# Reshaping a nanobody against FeoA

The target is the Fe2+ transport system protein FeoA, from Azospirillaceae.

Target sequence: MKLSTLRRGQQARIHQINASDSLTRKLLEMGLEEGMDVTLLHEGPIARDPIAIRIAGDRVIALRRRDADAIHLSPLS

Starting nanobody, numbered sequentially along the chain: EVQLVESGGGLVQPGGSLRLSCAASGYTSSIYMMGWYRQAPGKGREFVAAIFIEGVTAYADSVKGRFTISRDNSKNTVYLQMNSLRAEDTAVYYCAANIRGNLGDMYWGQGTQVTVSS

Co-folded model of the target and the binder:
Amino acid sequence: MKLSTLRRGQQARIHQINASDSLTRKLLEMGLEEGMDVTLLHEGPIARDPIAIRIAGDRVIALRRRDADAIHLSPLS
Amino acid sequence: EVQLVESGGGLVQPGGSLRLSCAASGYTSSIYMMGWYRQAPGKGREFVAAIFIEGVTAYADSVKGRFTISRDNSKNTVYLQMNSLRAEDTAVYYCAANIRGNLGDMYWGQGTQVTVSS
């Protein structure tokens, strides 16, 4: 499933970032990497955009929903 | 440029209270999120609390029930009310913000020291 479909409070693991080189670099600079656990904290009131996620339990970052479409998740098990 | 100015840090006894303030200025689009991180000596910076554009809040588990984040009517100043303080809350507390026009950058204040000691 995509990060853009995660519900508030739901947790999952980043499986794959399937994005252009420039978007991939931007996401890495923000500290977002494959294998991290993420929790959706918030969605903006207009068009559910942007979103805020908590990564690795120790940082909160914000993304546009369209950038979250490039991030594929796996369930925690 | 976005500027964040913290105030309200200090020395307090265990079980005591402090209120931190952070005033934001210089933003060119609306603030999406403001909040607080803290860094204890020898440790990494950790999330404490955030308030989002419409007023929804989020907290780290370690502070739930003890800390409250709030915002003034102008929405450019946030507060962190810290109650039931413990020695483990000793840290430099940083105000942080994202604006809607530049989500890739987190803006940071200079930090304010909070010390919980007998």
């Amino acid at each position: 499933m995509k990060l853009s479909t995660l519900r508030r409070g739901q947790q999952a693991r980043i499986h794959q970032i399937n994005a252009s080189d420039s978007l991939t670099r931007k996401l890495l600079e923000m500290g977002l990497e494959e294998g991290m656990d993420v929790t959706l904290l918030h969605e903006g009131p207009i068009a559910r955009d942007p979103i805020a996620i908590r990564i690795a339990g120790d940082r909160v970052i914000a993304l546009r929903r369209r950038d979250a479409d490039a991030i594929h998740l796996s369930p925690l098990s | 440029e976005v500027q964040l100015v913290e105030s309200g840090g200090g020395l307090v006894q265990p079980g005591g209270s402090l209120r931190l303030s952070c005033a934001a200025s210089g933003y060119t689009s609306s603030i999406y999120m403001m909040g607080w991180y803290r860094q204890a000596p020898g440790k990494g910076r950790e999330f404490v609390a955030a308030i989002f554009i419409e007023g929804v809040t989020a907290y780290a588990d370690s502070v739930k029930g003890r800390f409250t984040i709030s915002r003034d009517n102008s929405k450019n100043t946030v507060y962190l009310q810290m109650n039931s303080l413990r020695a483990e809350d000793t840290a430099v507390y940083y105000c942080a913000a994202n604006i809607r026009g530049n989500l890739g950058d987190m803006y940071w204040g200079q930090g304010t020291q909070v010390t919980v000691s007998s």

Nothing here was tested at the bench: all structures and all effects on binding are a model's predictions.

## 1. N98I/G104F

Our first mutant, N98I/G104F, was expected to be a stronger binder than the starting design. Both swaps lay in the binder's CDR3 loop. Asn98 had only grazed the target's Ala62, whereas isoleucine rested against it. Gly104, with no side chain, had hardly reached the target's Met30, while phenylalanine lay across Leu23, Lys26 and Met30 on a target helix.

Covering these greasy side chains plausibly helped. But the pose also shifted, bringing the binder's Phe47 against the target's Arg54 and its Ala58 against the target's Leu41, and neither swap could be credited alone. This mutant became the reference, the design to build on and compare with.

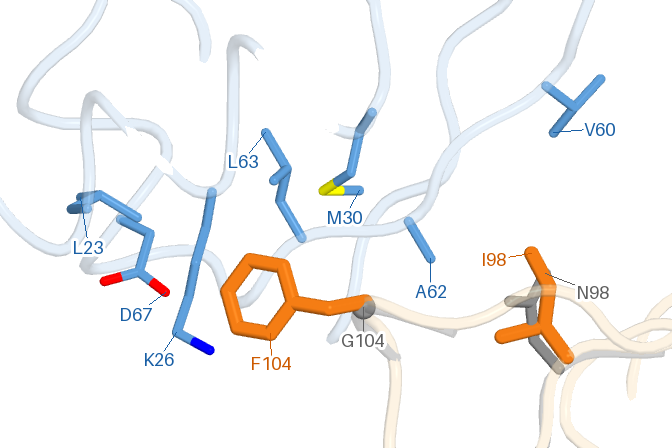
N98I/G104F near the target's Leu23, Lys26, Met30 and Ala62, with old side chains gray, new ones orange and target residues blue. Only one of the repeated predictions is pictured each time, with dashes for its possible hydrogen bonds; the text follows the consensus of the predictions, so the two can differ.

## 2. Y32M

With Y32M, predicted binding was far weaker. Tyr32, in the binder's CDR1, had hydrogen-bonded to the target's His42 and nestled against His42, Pro50, Ala52 and Ala62. With methionine, the model could not place the binder reliably. A flexible chain with neither ring nor hydroxyl was presumably a poor substitute, and we kept tyrosine.

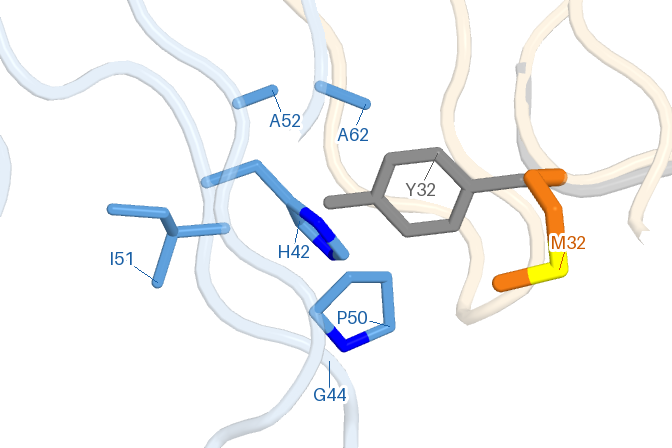
Y32M laid onto the earlier design's pose, near the target's His42, Pro50, Ala52 and Ala62.

## 3. Y32F/L103I

The pair Y32F/L103I ranked far lower than the reference. Phenylalanine kept the tyrosine's packing partners but, lacking the hydroxyl, lost the hydrogen bond to the target's His42. In CDR3, Ile103 touched the same target residues as leucine: Pro50, Ala62, Leu63 and Arg64.

Elsewhere, the binder's Arg100 gained a backbone hydrogen bond to the target's Arg64, while its Met33, Glu54 and Phe104 lost contact with the target's Val60, His42 and Leu23, respectively. The missing hydroxyl was the natural suspect, though this mutant could not separate the swaps. Neither was kept.

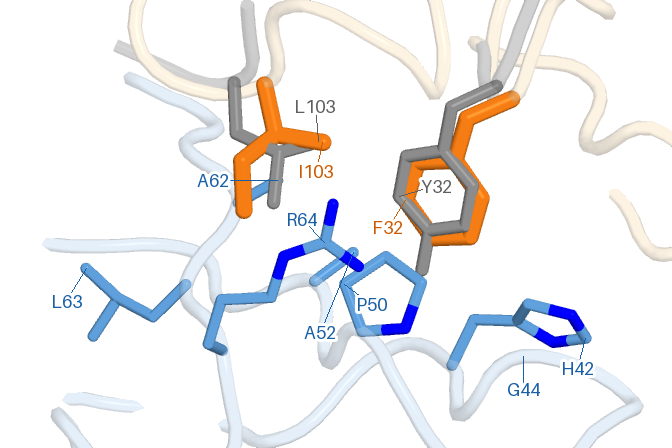
Y32F/L103I beside the target's His42, Pro50, Ala62 and Arg64.

## 4. F52Y

For F52Y, in CDR2, the predicted effect was negative. The binder's Phe52 had leaned on the target's His42 and Ala52. Tyrosine hydrogen-bonded to His42, but the binder adopted a different pose, with the ring against the target's loop residues Gly44 and Pro45. Perhaps the original niche had no room for a hydroxyl. A new hydrogen bond did not guarantee a gain, and phenylalanine stayed.

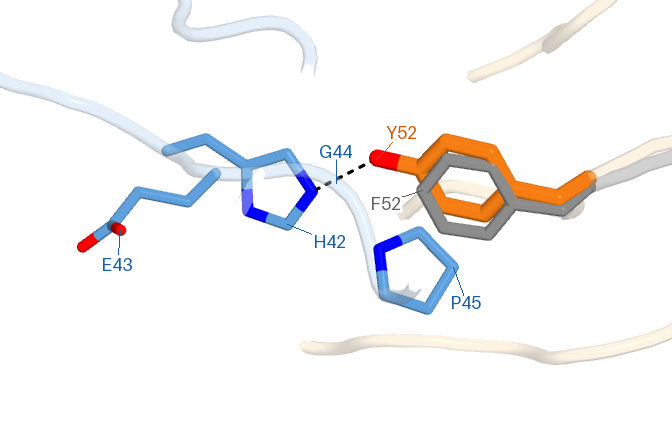
F52Y with the old binder laid onto the new pose, near the target's His42, Gly44 and Pro45.

## 5. T57I/F104V

T57I/F104V was expected to be a much weaker binder. In CDR2, Thr57 had made a backbone hydrogen bond to the target's Arg8, which isoleucine merely brushed. Val104 still met the target's Lys26 and Met30 but fell short of Leu23.

The binder's Phe47 also lost a backbone-to-backbone hydrogen bond with the target's Asp58, and its Met33 and Ala58 came away from the target's Val60 and Leu41. The loosening seemed widespread, and we could not pin it on either swap. The reference stood.

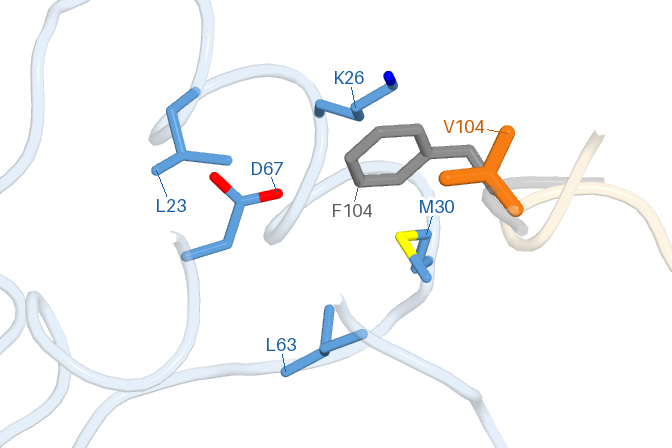
F104V near the target's Leu23, Lys26 and Met30.

## 6. I98F/F104L

Next came I98F/F104L, which ranked lower. Phe98 reached beyond the target's Ala62 to Pro50 and Leu63, while Leu104 held only Lys26 on the helix. The binder's Phe52 gained the target's Leu41, but its Tyr32, Met33 and Leu103 lost the target's Ala52, Val60 and Pro50, respectively. The bulky ring at 98 may have crowded its neighbours, although the second swap clouded that reading. We kept neither.

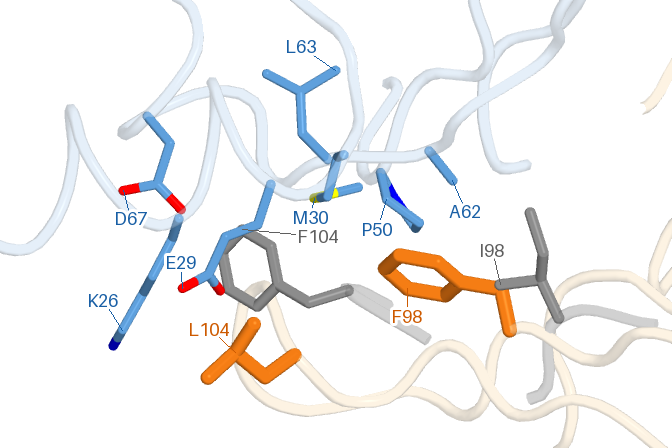
I98F/F104L among the target's Lys26, Met30, Pro50, Ala62 and Leu63.

## 7. R100L

Predicted binding was stronger with R100L. In CDR3, the binder's Arg100 had sat close to the target's Arg64, positive charge beside positive charge. Leucine removed that pairing, settled against the target's Pro50 and made a backbone hydrogen bond to Arg64. Relieving repulsion while adding a nonpolar contact probably explained the gain, which came even though the binder's Met33 lost touch with the target's Val60. This mutant became the reference.

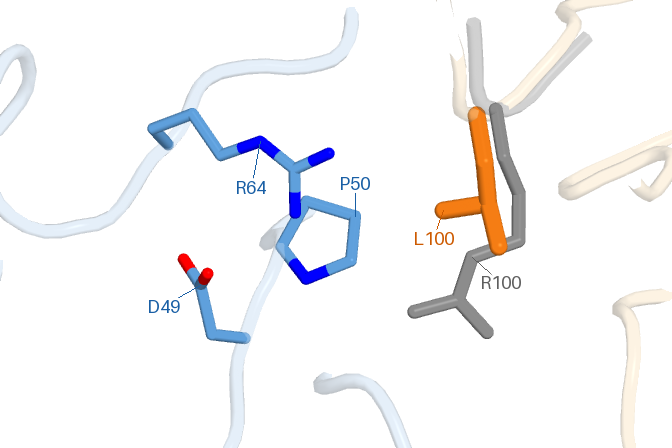
R100L near the target's Asp49, Pro50 and Arg64.

## 8. L103I

On its own, L103I ranked about level with the reference. Isoleucine covered the same target patch of Pro50, Ala62, Leu63 and Arg64, while the binder's Glu54 slipped off the target's Pro45. Either branched, nonpolar shape apparently suited the site. That also pointed to Y32F as the likelier cause of the drop in mutant 3, though the background had since changed. Leucine stayed.

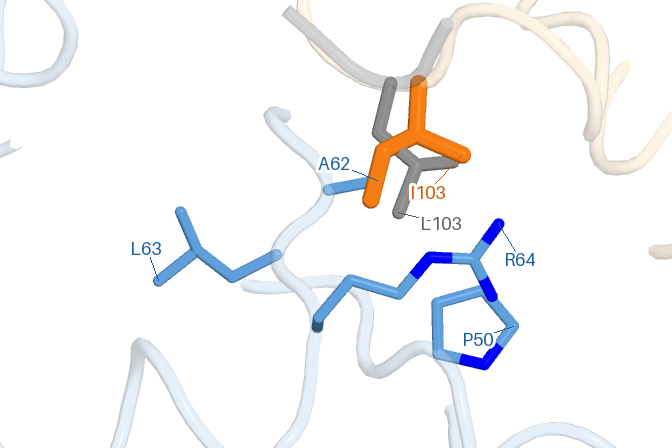
L103I beside the target's Pro50, Ala62, Leu63 and Arg64.

## 9. L103P

The predicted effect of L103P was strongly negative. Where leucine had covered the target's Pro50, Ala62, Leu63 and Arg64, proline made no lasting contact, and the binder's Glu54 again left the target's Pro45. Proline is short and constrains the backbone, so it may have both vacated the patch and bent CDR3. We did not keep it.

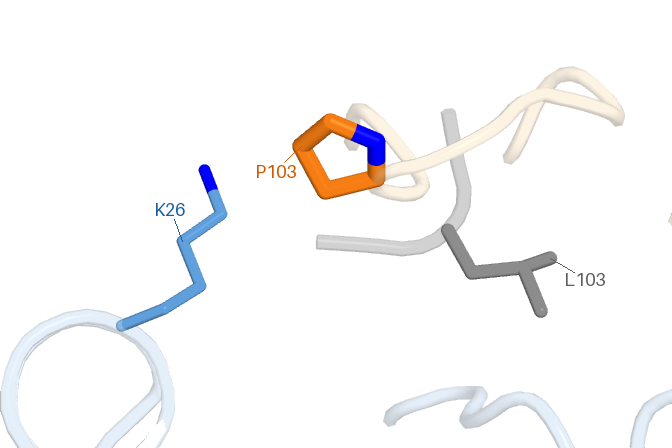
L103P with the old binder laid onto the new pose, shown with the target's Lys26.

## 10. Y32K

Y32K ranked far lower. Tyrosine's hydrogen bond to the target's His42 and its fit against Pro50, Ala52 and Ala62 gave way to a complex the model could not settle. Lysine can donate hydrogen bonds, but a flexible, charged chain was probably ill suited to this largely nonpolar site. The reference was unchanged.

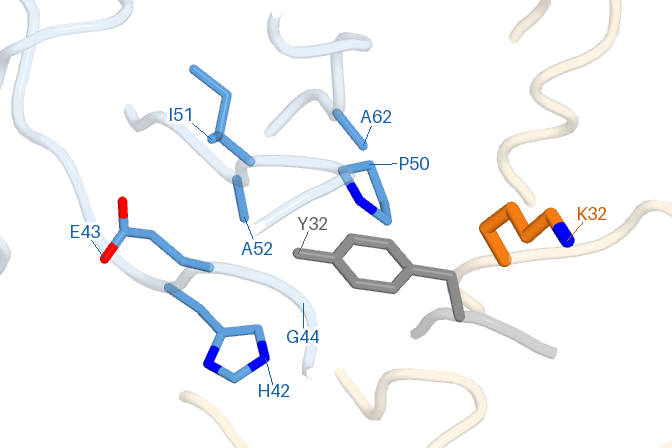
Y32K near the target's His42, Pro50, Ala52 and Ala62.

## 11. F104S

F104S left predicted binding essentially unchanged. Phenylalanine had spanned the target's Leu23, Lys26 and Met30, and little serine touched only Met30. The lost contacts would have suggested a penalty, so they did not explain this result. The ring was apparently dispensable here, which cautioned against blaming position 104 for mutants 5 and 6, or crediting the ring for mutant 1. With no gain from serine, we retained Phe104.

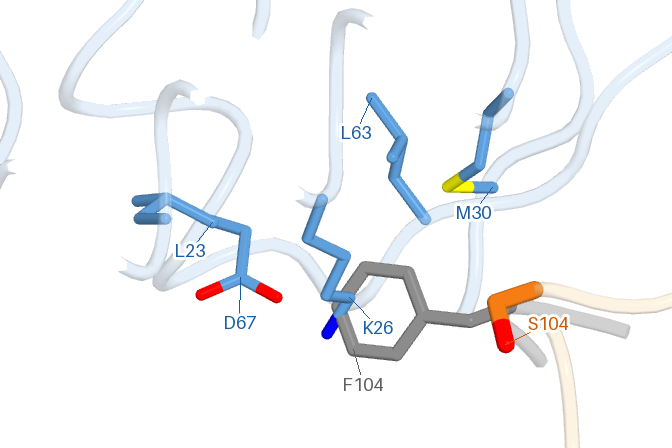
F104S near the target's Leu23, Lys26 and Met30.

## 12. E54D

For E54D, in CDR2, the predicted effect was neutral. Like glutamate, aspartate hydrogen-bonded to the target's His42 and lay against His42 and Pro45. The acidic group seemed able to reach its partner on a chain one carbon shorter. Glu54 remained in the reference.

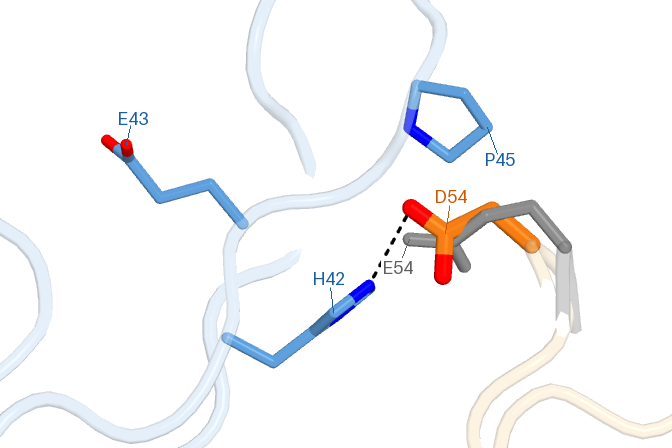
E54D beside the target's His42, Glu43 and Pro45.

## 13. F52Y/T57Q

Predicted binding was far weaker for F52Y/T57Q. In the reference, the binder's Phe52 rested on the target's Leu41, His42 and Ala52, and Thr57 only skimmed the target's Arg8. The mutant had no dependable pose from which to read new contacts. Tyrosine at 52 had already ranked lower alone, so it probably contributed, but glutamine's share was unknown. Both swaps were dropped.

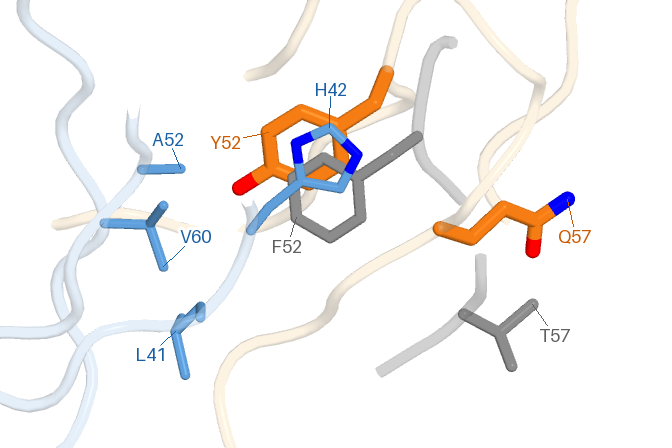
F52Y/T57Q with the target's Leu41, His42, Ala52 and Val60.

## 14. I98V/I99L

The CDR3 pair I98V/I99L ranked higher. Ile98 had pressed against the target's Ala62, which the smaller valine only grazed, and neither isoleucine nor leucine at 99 made a persistent target contact. The binder's Met33, however, regained the target's Val60.

The swapped residues' own contacts did not explain the gain. The loop may have settled more comfortably, through either swap or both. This mutant became the reference.

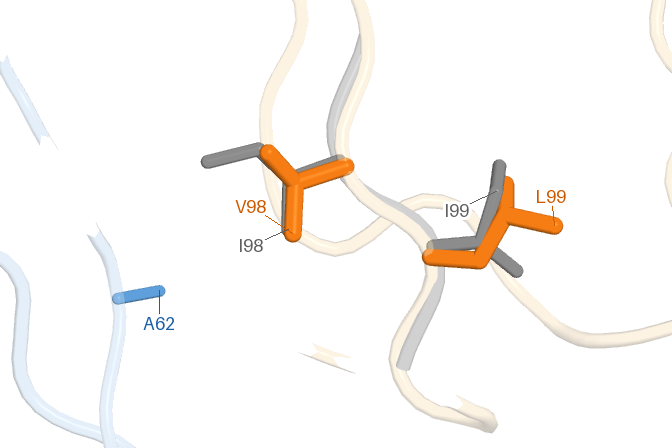
I98V/I99L near the target's Ala62.

## 15. F104R

F104R was expected to be a weaker binder. Arginine kept phenylalanine's contacts with the target's Lys26 and Met30, but lost Leu23 and brought a positive charge close to Lys26. The binder's Glu54 also lost the target's Pro45. Since serine had given up more packing without a penalty, charge repulsion was the likelier explanation. Phenylalanine stayed.

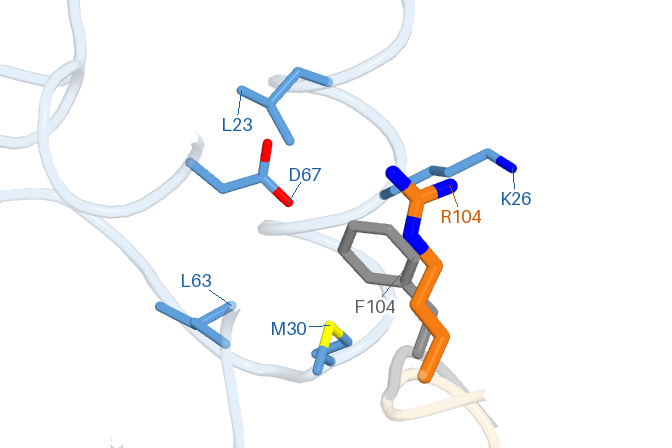
F104R near the target's Leu23, Lys26 and Met30.

## 16. I53L

With I53L, in CDR2, the predicted effect was negative. Both side chains lay against the target's Pro45. The binder's Tyr59 gained a backbone hydrogen bond to the target's Arg54, while its Glu54 lost Pro45. That same loss had been tolerated in mutant 8, so the contacts offered no clear explanation. Isoleucine's branch near the backbone may have suited the loop better, and we kept it.

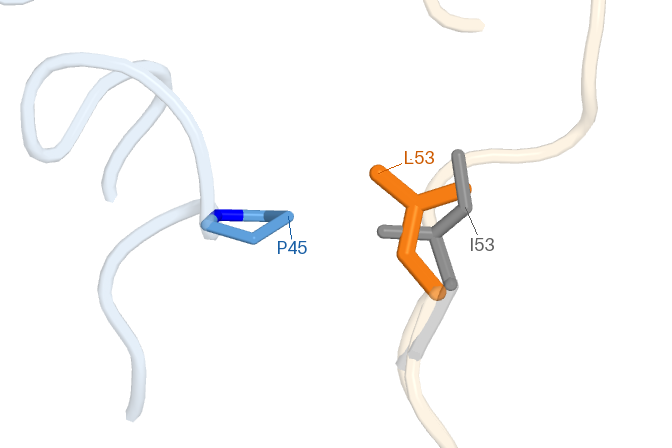
I53L beside the target's Pro45.

## 17. Y32T/F52W

Y32T/F52W ranked far lower. The binder's Tyr32 had hydrogen-bonded to the target's His42 and touched Pro50, Ile51, Ala52 and Ala62, while Phe52 met His42 and Ala52. With both replaced, no trustworthy pose emerged. Threonine was probably too short to stand in for tyrosine, and tryptophan may have been too bulky, but their effects could not be separated. Neither was adopted.

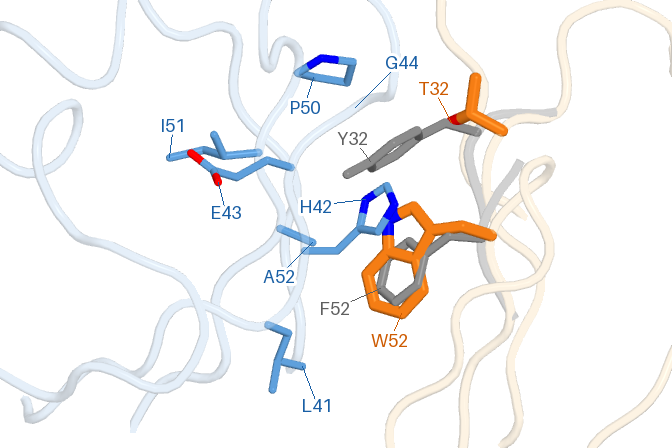
Y32T/F52W laid onto the earlier design's pose, near the target's His42, Pro50 and Ala52.

## What the predictions favored

The best design overall was mutant 14, carrying N98V/I99L/R100L/G104F relative to the start, all in CDR3. Its predicted binding was far stronger than the starting nanobody's, and its interface was modelled with confidence.

Final sequence: EVQLVESGGGLVQPGGSLRLSCAASGYTSSIYMMGWYRQAPGKGREFVAAIFIEGVTAYADSVKGRFTISRDNSKNTVYLQMNSLRAEDTAVYYCAAVLLGNLFDMYWGQGTQVTVSS

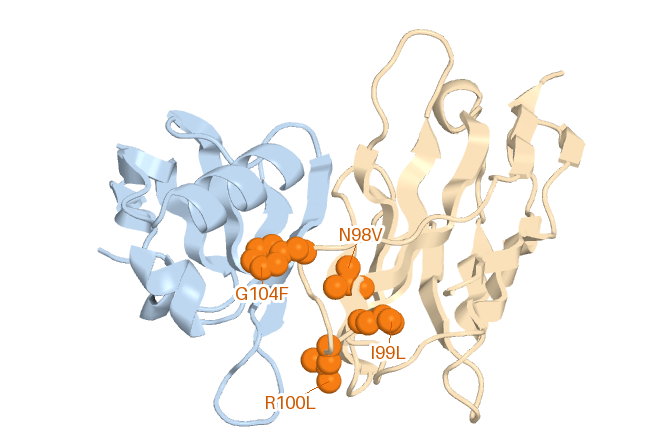
The final complex, with the target pale blue, the binder pale orange and side chains that differ from the start as orange spheres.

Around the target's His42, the predictions favored tyrosine at binder position 32, apparently for both ring and hydroxyl, and phenylalanine at 52. Isoleucine was preferred to leucine at 53, against the target's Pro45, and either acidic residue served at 54.

Near the target's Pro50, Ala62 and Arg64, they favored nonpolar CDR3 side chains: leucine at 100, and leucine or isoleucine at 103. Val98 and Leu99 were favored as a pair. Position 104, facing the target helix, accepted phenylalanine or serine. The binder's Met33, Tyr37 and Phe47 met the target strand from Asp58 to Ile61, with Tyr37 and Phe47 hydrogen-bonding to its backbone, but these positions were never varied.

The things to avoid, by these predictions, were replacing Tyr32, enlarging Phe52, putting proline at 103, and placing a positive charge beside the target's Lys26 or Arg64.